# Nanobody variants against a Lactobacillaceae helix-turn-helix transcriptional regulator

Target sequence: MQDSSAFNIKSARVKAGFSQEQMANKLKMSRQTYREYENGRRVFRVDKAWEFSCLCNIPFKQIIFFEDNYTSSVVMKRKEQLECTK

Starting nanobody sequence: EVQLVESGGGLVQPGRSLTLSCAASGFTFSAYHMGWYRQAPGKQRELVAAIDSSYNLYADSVKGRFTISRDNAKNSIYLQMNSLRPEDTALYYCARPNLDRNDNLHLVWGQGTQVTVSS

The predicted pose of the binder on its target:
């Protein structure tokens, strides 16, 4: 099945109609820094990730912010479950 | 005019709970993502929690202790803060994203409500 509700950072930006330079300016960073996020060398902290989703008008849950999203999500869920059971 | 009014802050002992409220007016409330930010003395504002139509987002430092919720009929969002710690001491702000005509993001803020967690 097509995952039509999932975007990576690049496809979300392109859908929103912004160049890398425009998006970098809107996020108050250099284009070089922004490209590091887009190519996966940096990972947005939650505040910038949320701002990015707002700028793109795409729900946060529909954007994949790094290649290890599933792995990190599983680790976070496992940690959260352990805290809840205590 | 867009207005956000935070309330519910106070002085509490560690381990106790507080519920913050944010009353919104001047816009179609149900159409907007909303968030809570906080600013501790000498630090920059940081996102605490955000709420979309179907999911909630939390900073790692508060996950499992804080819960964001919304009530569209009352044009309000809430932050339930459990197991409060001294490091949660901050001025807490309700925030709404606002895109200007050039698609630049500006957060609209309320005046903030102070939470102090101290023995």
């Amino acid at each position: 099945m097509q995952d039509s509700s999932a975007f990576n950072i690049k496809s979300a930006r392109v859908k929103a109609g912004f160049s890398q330079e425009q998006m970098a300016n809107k996020l108050k960073m250099s284009r070089q820094t922004y490209r590091e996020y887009e190519n996966g060398r940096r990972v947005f902290r939650v505040d910038k990730a949320w701002e990015f989703s707002c700028l793109c008008n795409i729900p946060f849950k529909q954007i994949i912010f790094f290649e290890d999203n599933y792995t990190s999500s599983v680790v976070m869920k496992r940690k959260e479950q352990l805290e809840c059971t205590k | 005019e867009v207005q956000l009014v935070e309330s519910g802050g106070g002085l509490v002992q560690p381990g106790r709970s507080l519920t913050l409220s944010c009353a919104a007016s001047g816009f179609t409330f149900s159409a907007y993502h909303m968030g809570w930010y906080r600013q501790a003395p000498g630090k920059q504002r940081e996102l605490v929690a955000a709420i979309d139509s179907s999911y909630n987002l939390y900073a790692d430092s508060v996950k499992g202790r804080f819960t964001i919720s919304r009530d569209n009929a009352k044009n309000s969002i809430y932050l339930q803060m459990n197991s409060l710690r001294p490091e949660d001491t901050a001025l807490y702000y309700c925030a709404r994203p606002n895109l200007d005509r050039n698609d630049n993001l500006h957060l609209v803020w309320g005046q903030g409500t102070q939470v102090t967690v101290s023995s």

The target is a helix-turn-helix transcriptional regulator from Lactobacillaceae, possibly just one domain of it. The site considered here is mostly helical: target K26, V46, D47, W50, E51, C54, L55, F60 and K61 lie in helices, while F18 and P59 lie in loops. It offers a mixture of aromatic, aliphatic and charged side chains.

The binder is a 119-residue nanobody (VHH), with three binding loops, CDR1, CDR2 and CDR3, carried on a framework. Residues are numbered sequentially along each chain, not by an antibody scheme. Every structure and every effect on binding described here is computed rather than measured. The starting design has no reliably predicted position on the target. Each variant is made from the best design so far and compared with it, beginning with this starting sequence.

Variant 1. The mutation is A50→D in the binder's CDR2, and the prediction is reduced binding. A small nonpolar side chain gives way to a charged one, which is generally costly to shield from water. Neither version settles into a dependable pose, however, so no particular contact accounts for the loss. Binder A50 stays.

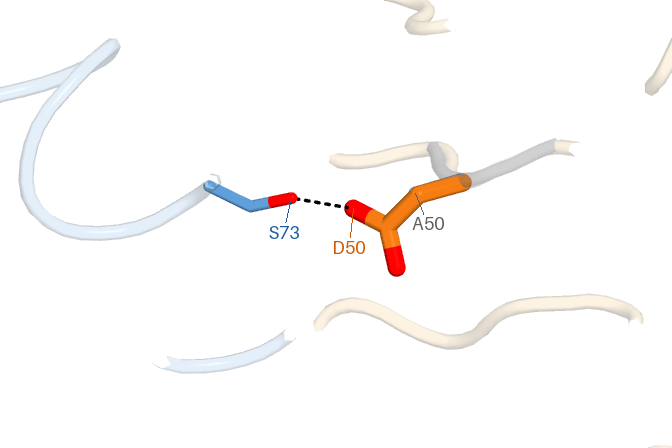
Binder A50→D near target S73, with the two designs superposed, the old side chain in gray, the new one in orange and the target residue in blue. The close-ups each come from a single predicted structure, whose polar contacts are dashed; the text follows the consensus of the predictions, so the two can differ.

Variant 2. After L107→F in the binder's CDR3, the predicted affinity for the target is lower. Phenylalanine keeps the position hydrophobic but replaces a branched chain with a larger, flat ring. The binder's placement is uncertain both before and after, which leaves the result without a structural explanation. The starting design remains the best so far.

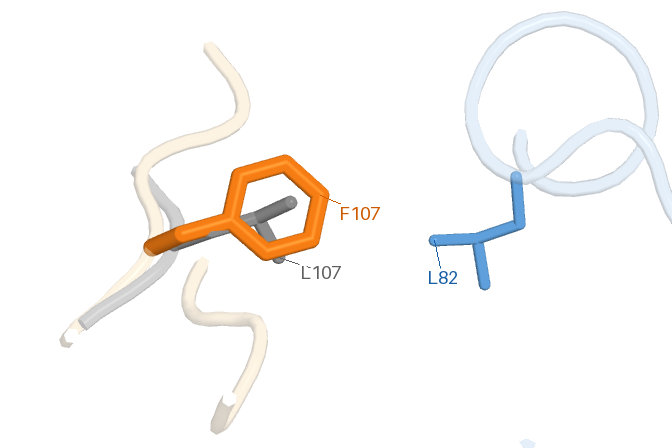
Binder L107→F with the two designs superposed, showing target L82.

Variant 3. Relative to the best design so far, D52→R in the binder's CDR2 weakens the modelled association with the target. The mutation reverses the charge and lengthens the side chain considerably. With no trustworthy pose for either design, the effects of charge and size cannot be told apart. Binder D52 is retained.

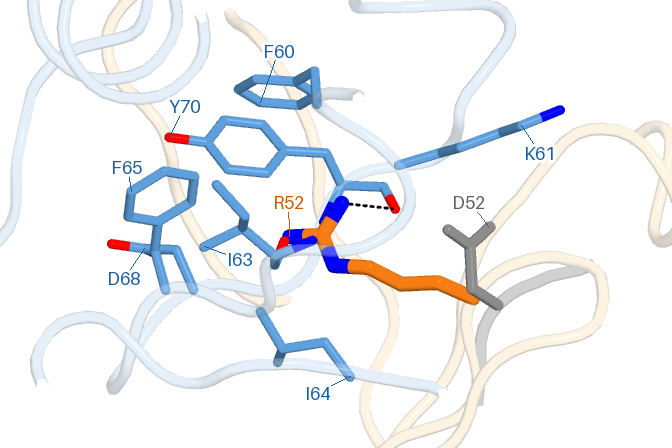
Binder D52→R in an overlay of the two designs, with target F60, K61, I63, I64, F65, D68 and Y70.

Variant 4. After L57→I in CDR2, the binder is expected to show about the same affinity as the best design so far. The leucine version has no settled position, whereas the variant is modelled with I57 against target V46, W50 and F60. That nonpolar patch is a reasonable match for isoleucine, but the contacts bring no clear predicted advantage. The mutation is not carried forward.

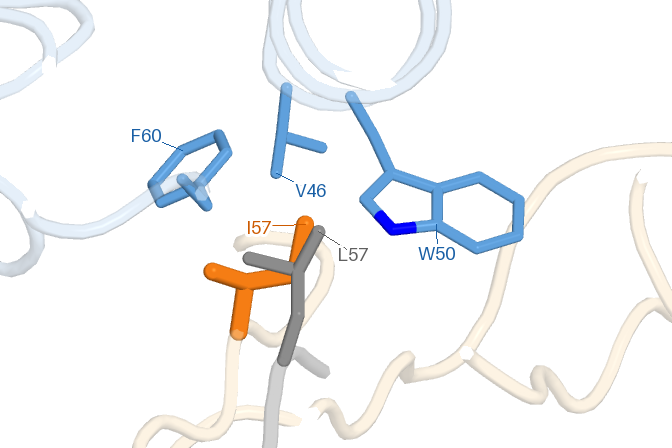
Binder L57→I with target V46, W50 and F60.

Variant 5. The mutation is D103→L in the binder's CDR3, and the prediction is essentially unchanged binding. It removes a negative charge and adds a hydrophobic side chain of similar shape. Neither design docks convincingly, so there is no sign that the added nonpolar surface finds a partner on the target. The binder keeps D103.

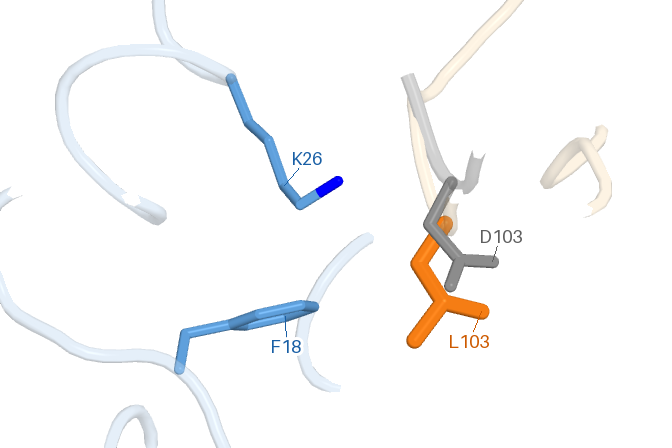
Binder D103→L with target F18 and K26.

Variant 6. After P97→M near the start of the binder's CDR3, the computed affinity is lower. Proline restricts the backbone, while methionine frees it and adds a long, flexible side chain. A less well-organized loop is one possible cause, but both poses are too uncertain to supply evidence from contacts. Proline stays.

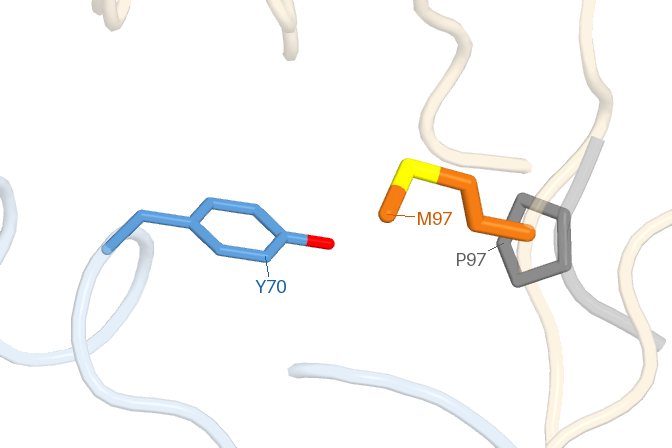
Binder P97→M with the two designs superposed, showing target Y70.

Variant 7. Relative to the best design so far, Y58→F in the binder's CDR2 leaves the predicted association about the same. The aromatic ring is preserved and only its hydroxyl is removed. No reliable contacts can be assigned to either residue, and the result suggests only that the hydroxyl matters little in this background. The starting design is still the best so far.

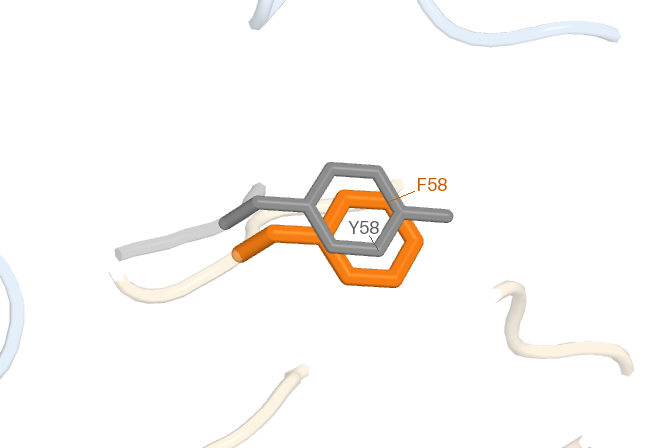
Binder Y58→F, with no target residue near enough to be drawn.

Variant 8. After H33→S in CDR1, the binder is expected to gain affinity over the best design so far. With histidine there is no dependable pose. With serine the binder takes up a defined position, in which S33 lies against target W50 and forms a hydrogen bond to it. Tryptophan is bulky and mostly nonpolar, yet it can also hydrogen-bond, so a small polar neighbor suits it. A plausible reading is that serine allows a close approach that the histidine ring obstructs. H33→S is carried forward.

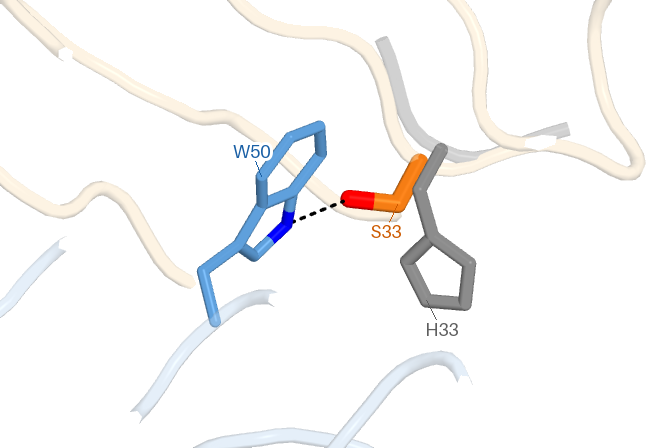
Binder H33→S with target W50.

Variant 9. The mutation is L105→Y in the binder's CDR3, and the prediction is reduced binding. In the best design so far, L105 rests against target E51, C54 and L55, which lie together on one side of a helix. With tyrosine, the binder can no longer be placed reliably. The longer, rigid ring and its polar tip probably fit this surface less well than a compact aliphatic chain does. Binder L105 is kept.

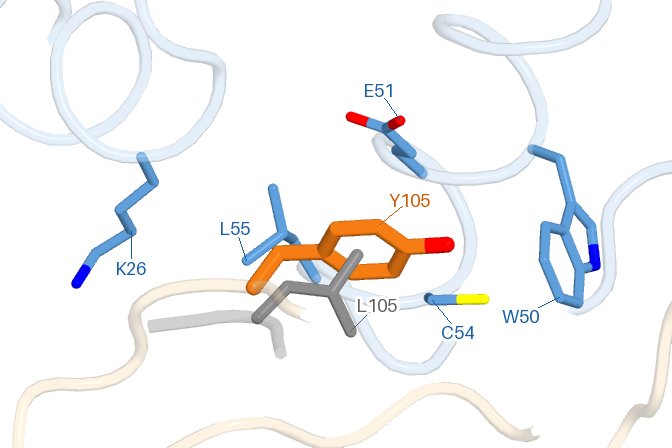
Binder L105→Y in an overlay of the two designs, with target K26, W50, E51, C54 and L55.

Variant 10. After N98→S in the binder's CDR3, the predicted affinity is about the same. Neither asparagine nor the shorter serine makes a consistent contact with the target. Exchanging one small polar residue for another therefore seems to leave the interface with little to gain or lose, even within a binding loop. The best design so far keeps N98.

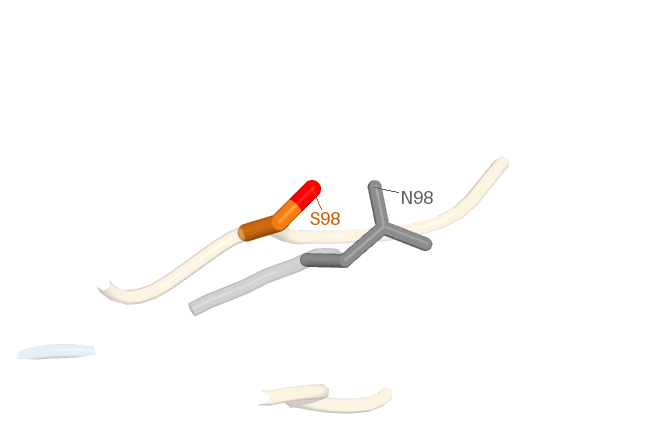
Binder N98→S, with no target residue close enough to appear.

Variant 11. Relative to the best design so far, S33→Y in the binder's CDR1 weakens the computed association. Serine both touches target W50 and hydrogen-bonds to it, while the tyrosine variant has no well-defined pose. Tyrosine also carries a hydroxyl, but holds it much farther from the backbone, at the end of a large ring. Since histidine and tyrosine both fare worse than serine, limited room beside target W50 is the likely explanation. Serine stays.

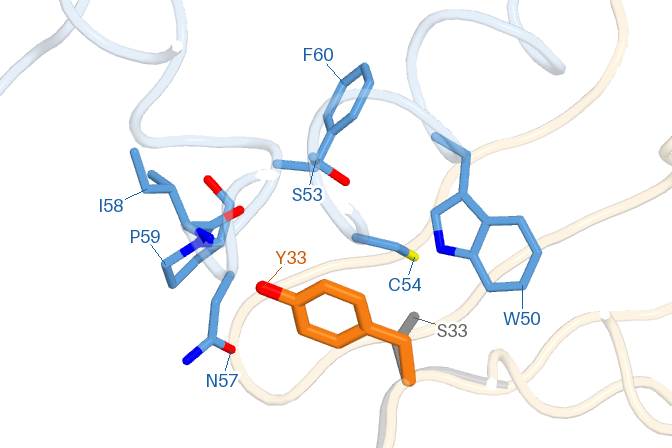
Binder S33→Y with the two designs superposed, showing target W50, S53, C54, N57, I58, P59 and F60.

Variant 12. After L105→Q in CDR3, the binder is expected to show a large loss in affinity relative to the best design so far. Leucine's packing against target E51, C54 and L55 gives way to an uncertain placement of the whole binder. Glutamine is close to leucine in size but ends in a polar amide. This points to chemistry as well as shape: the side chains of target C54 and L55 offer an amide little in return for the water it must shed. The mutation is dropped.

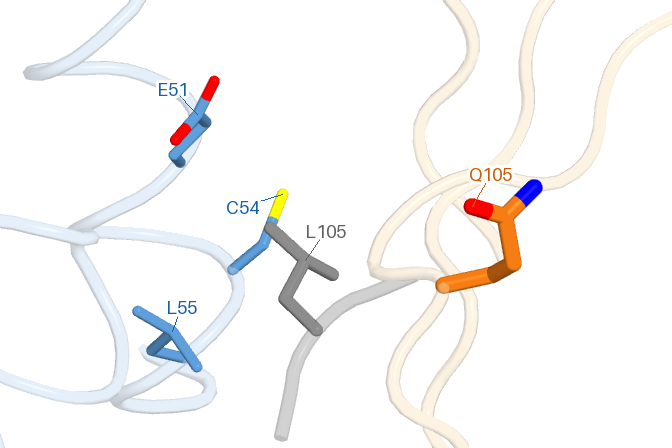
Binder L105→Q in an overlay of the two designs, with target E51, C54 and L55.

Variant 13. The mutation is L57→E in the binder's CDR2, and the prediction is greatly reduced binding. Leucine sits against target V46 and F60, and with glutamate no convincing pose remains. Neither of those target side chains can compensate a buried negative charge. Isoleucine is tolerated here in the starting background (variant 4), so the position appears to need hydrophobic character more than one exact shape. Binder L57 is retained.

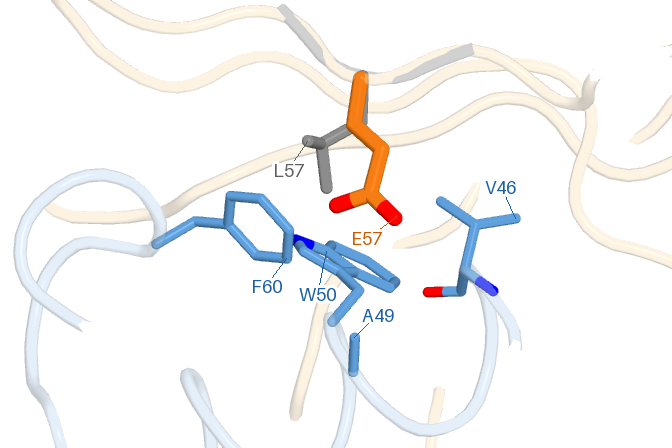
Binder L57→E with the two designs superposed, showing target V46, A49, W50 and F60.

Variant 14. After P97→A in the binder's CDR3, the modelled affinity is much lower. The proline ring nestles against target W50 and C54, whereas the alanine variant cannot be positioned with confidence. Alanine offers less nonpolar surface and lets the backbone move more freely. The larger methionine also loses ground in variant 6, which suggests that proline's particular shape or rigidity counts for more than bulk alone. The binder keeps P97.

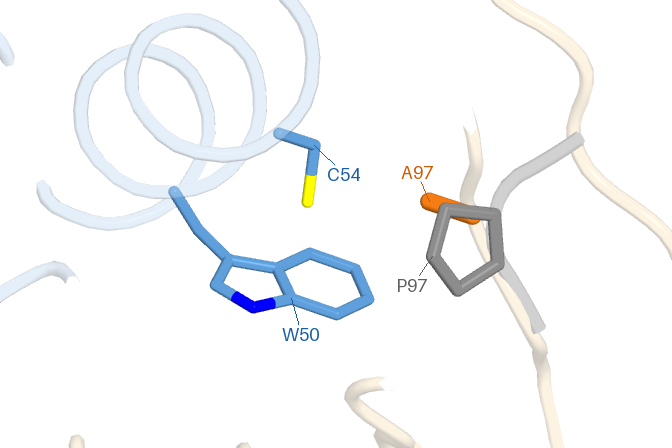
Binder P97→A in an overlay of the two designs, with target W50 and C54.

Variant 15. Relative to the best design so far, L107→V in the binder's CDR3 weakens the predicted association. Leucine reaches target W50, but with valine the arrangement of the complex becomes uncertain. Both residues are hydrophobic, so the difference is more likely geometric. Valine is one carbon shorter and branches next to the backbone, and it may fall short of the tryptophan. It is not adopted.

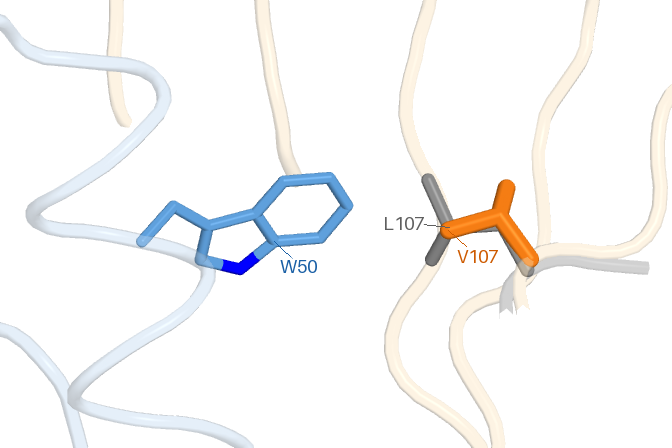
Binder L107→V with target W50.

Variant 16. After L105→E in CDR3, the binder is expected to have far less affinity than the best design so far. Leucine covers target E51, C54 and L55, and the glutamate version finds no reliable pose. Held in leucine's place, a carboxylate would face both nonpolar surface and the like charge of target E51. Taken with tyrosine and glutamine, this suggests that the patch prefers a medium-sized, wholly nonpolar side chain. Leucine stays.

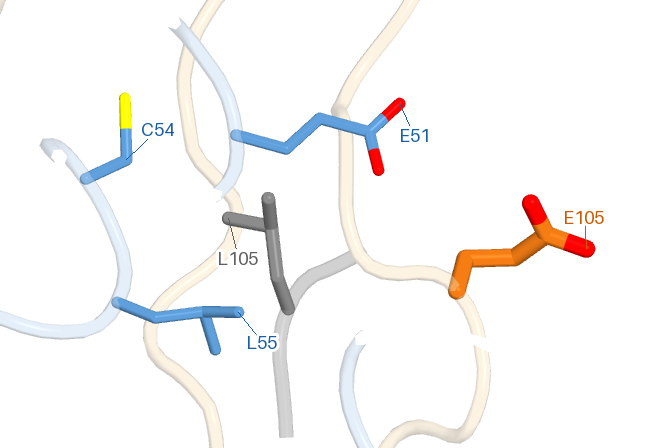
Binder L105→E with the two designs superposed, showing target E51, C54 and L55.

Variant 17. The mutation is L107→F in CDR3, now in the binder that carries S33, and the prediction is enhanced binding. Phenylalanine lies against target W50 just as leucine does, while elsewhere binder Y55 loses its contact with target F60. With no new partner at position 107, the gain may come from a broad ring fitting the tryptophan better. The same mutation is unfavorable in variant 2, where the only difference is histidine at binder position 33. Its value thus depends on the background, perhaps because the ring helps only once the binder is seated against target W50. L107→F is carried forward with H33→S.

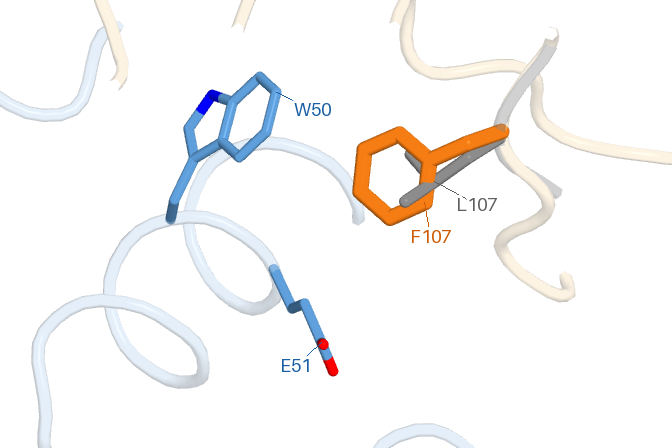
Binder L107→F in an overlay of the two designs, with target W50 and E51.

Variant 18. After N56→G in the binder's CDR2, the computed affinity is higher. Asparagine has no lasting contact with the target, and glycine only grazes target F60, so direct packing explains little. The neighboring contacts shift: binder D52 gains a contact with target P59, and binder L57 gives one up with target W50. Glycine has no side chain and permits backbone angles that most residues find difficult, so it may let CDR2 settle more comfortably against the target. N56→G is kept.

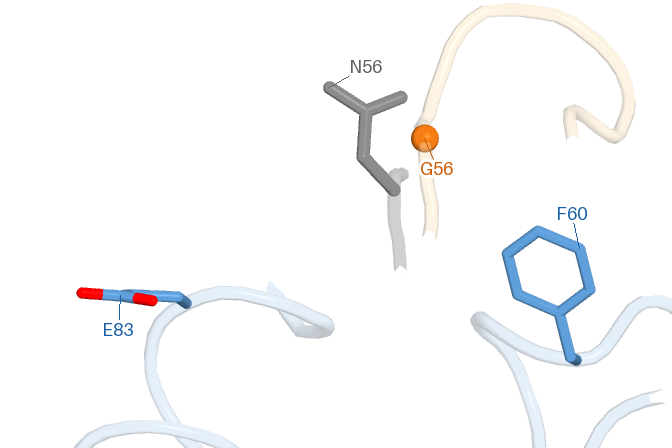
Binder N56→G with target F60 and E83.

The best design overall is variant 18, which combines H33→S, L107→F and N56→G. It is predicted to bind far better than the starting design, and its interface is modelled with confidence.

Final nanobody sequence: EVQLVESGGGLVQPGRSLTLSCAASGFTFSAYSMGWYRQAPGKQRELVAAIDSSYGLYADSVKGRFTISRDNAKNSIYLQMNSLRPEDTALYYCARPNLDRNDNLHFVWGQGTQVTVSS

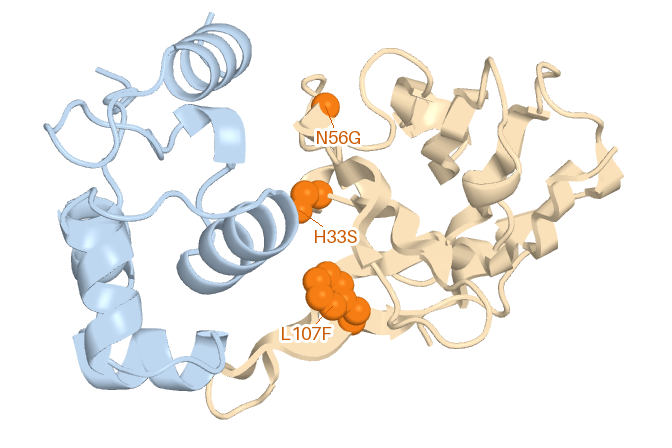
The whole final complex, with the target in pale blue, the binder in pale orange and the side chains that differ from the start as orange spheres.

The predictions favor a binder built around target W50. In the final model, that tryptophan is surrounded by binder S33 from CDR1, A50 from CDR2, P97 and F107 from CDR3, and the framework residues Y37 and L47, the last of which also meets target V46 and D47. The preferred residues are a small hydrogen-bonding serine at binder position 33 and a proline at 97, which also touches target C54. At 107 they favor phenylalanine over leucine and leucine over valine, provided S33 is in place.

Around this center, the predictions favor aliphatic side chains: binder L105 against target E51, C54 and L55, and binder L57 against target V46 and F60, with glycine next to it at 56. Further contacts complete the interface. Target K26 hydrogen-bonds to binder N104 and makes backbone hydrogen bonds with binder N102 and D103, while binder D103 rests on target F18 and binder L99 on target L55. Target K61 hydrogen-bonds to binder S53 and touches binder Y55, and binder D52 lies along target P59, F60 and K61. None of these further binder positions is varied in a design with a settled pose, so their side-chain preferences remain open.

The predictions weigh most heavily against glutamine or glutamate at binder position 105, glutamate at 57 and alanine in place of P97. They also disfavor histidine or tyrosine at 33, tyrosine at 105 and valine at 107, along with A50→D, D52→R and P97→M in the starting background. Overall, they favor a close, uncrowded fit around target W50, with nonpolar side chains covering the hydrophobic patches beside it.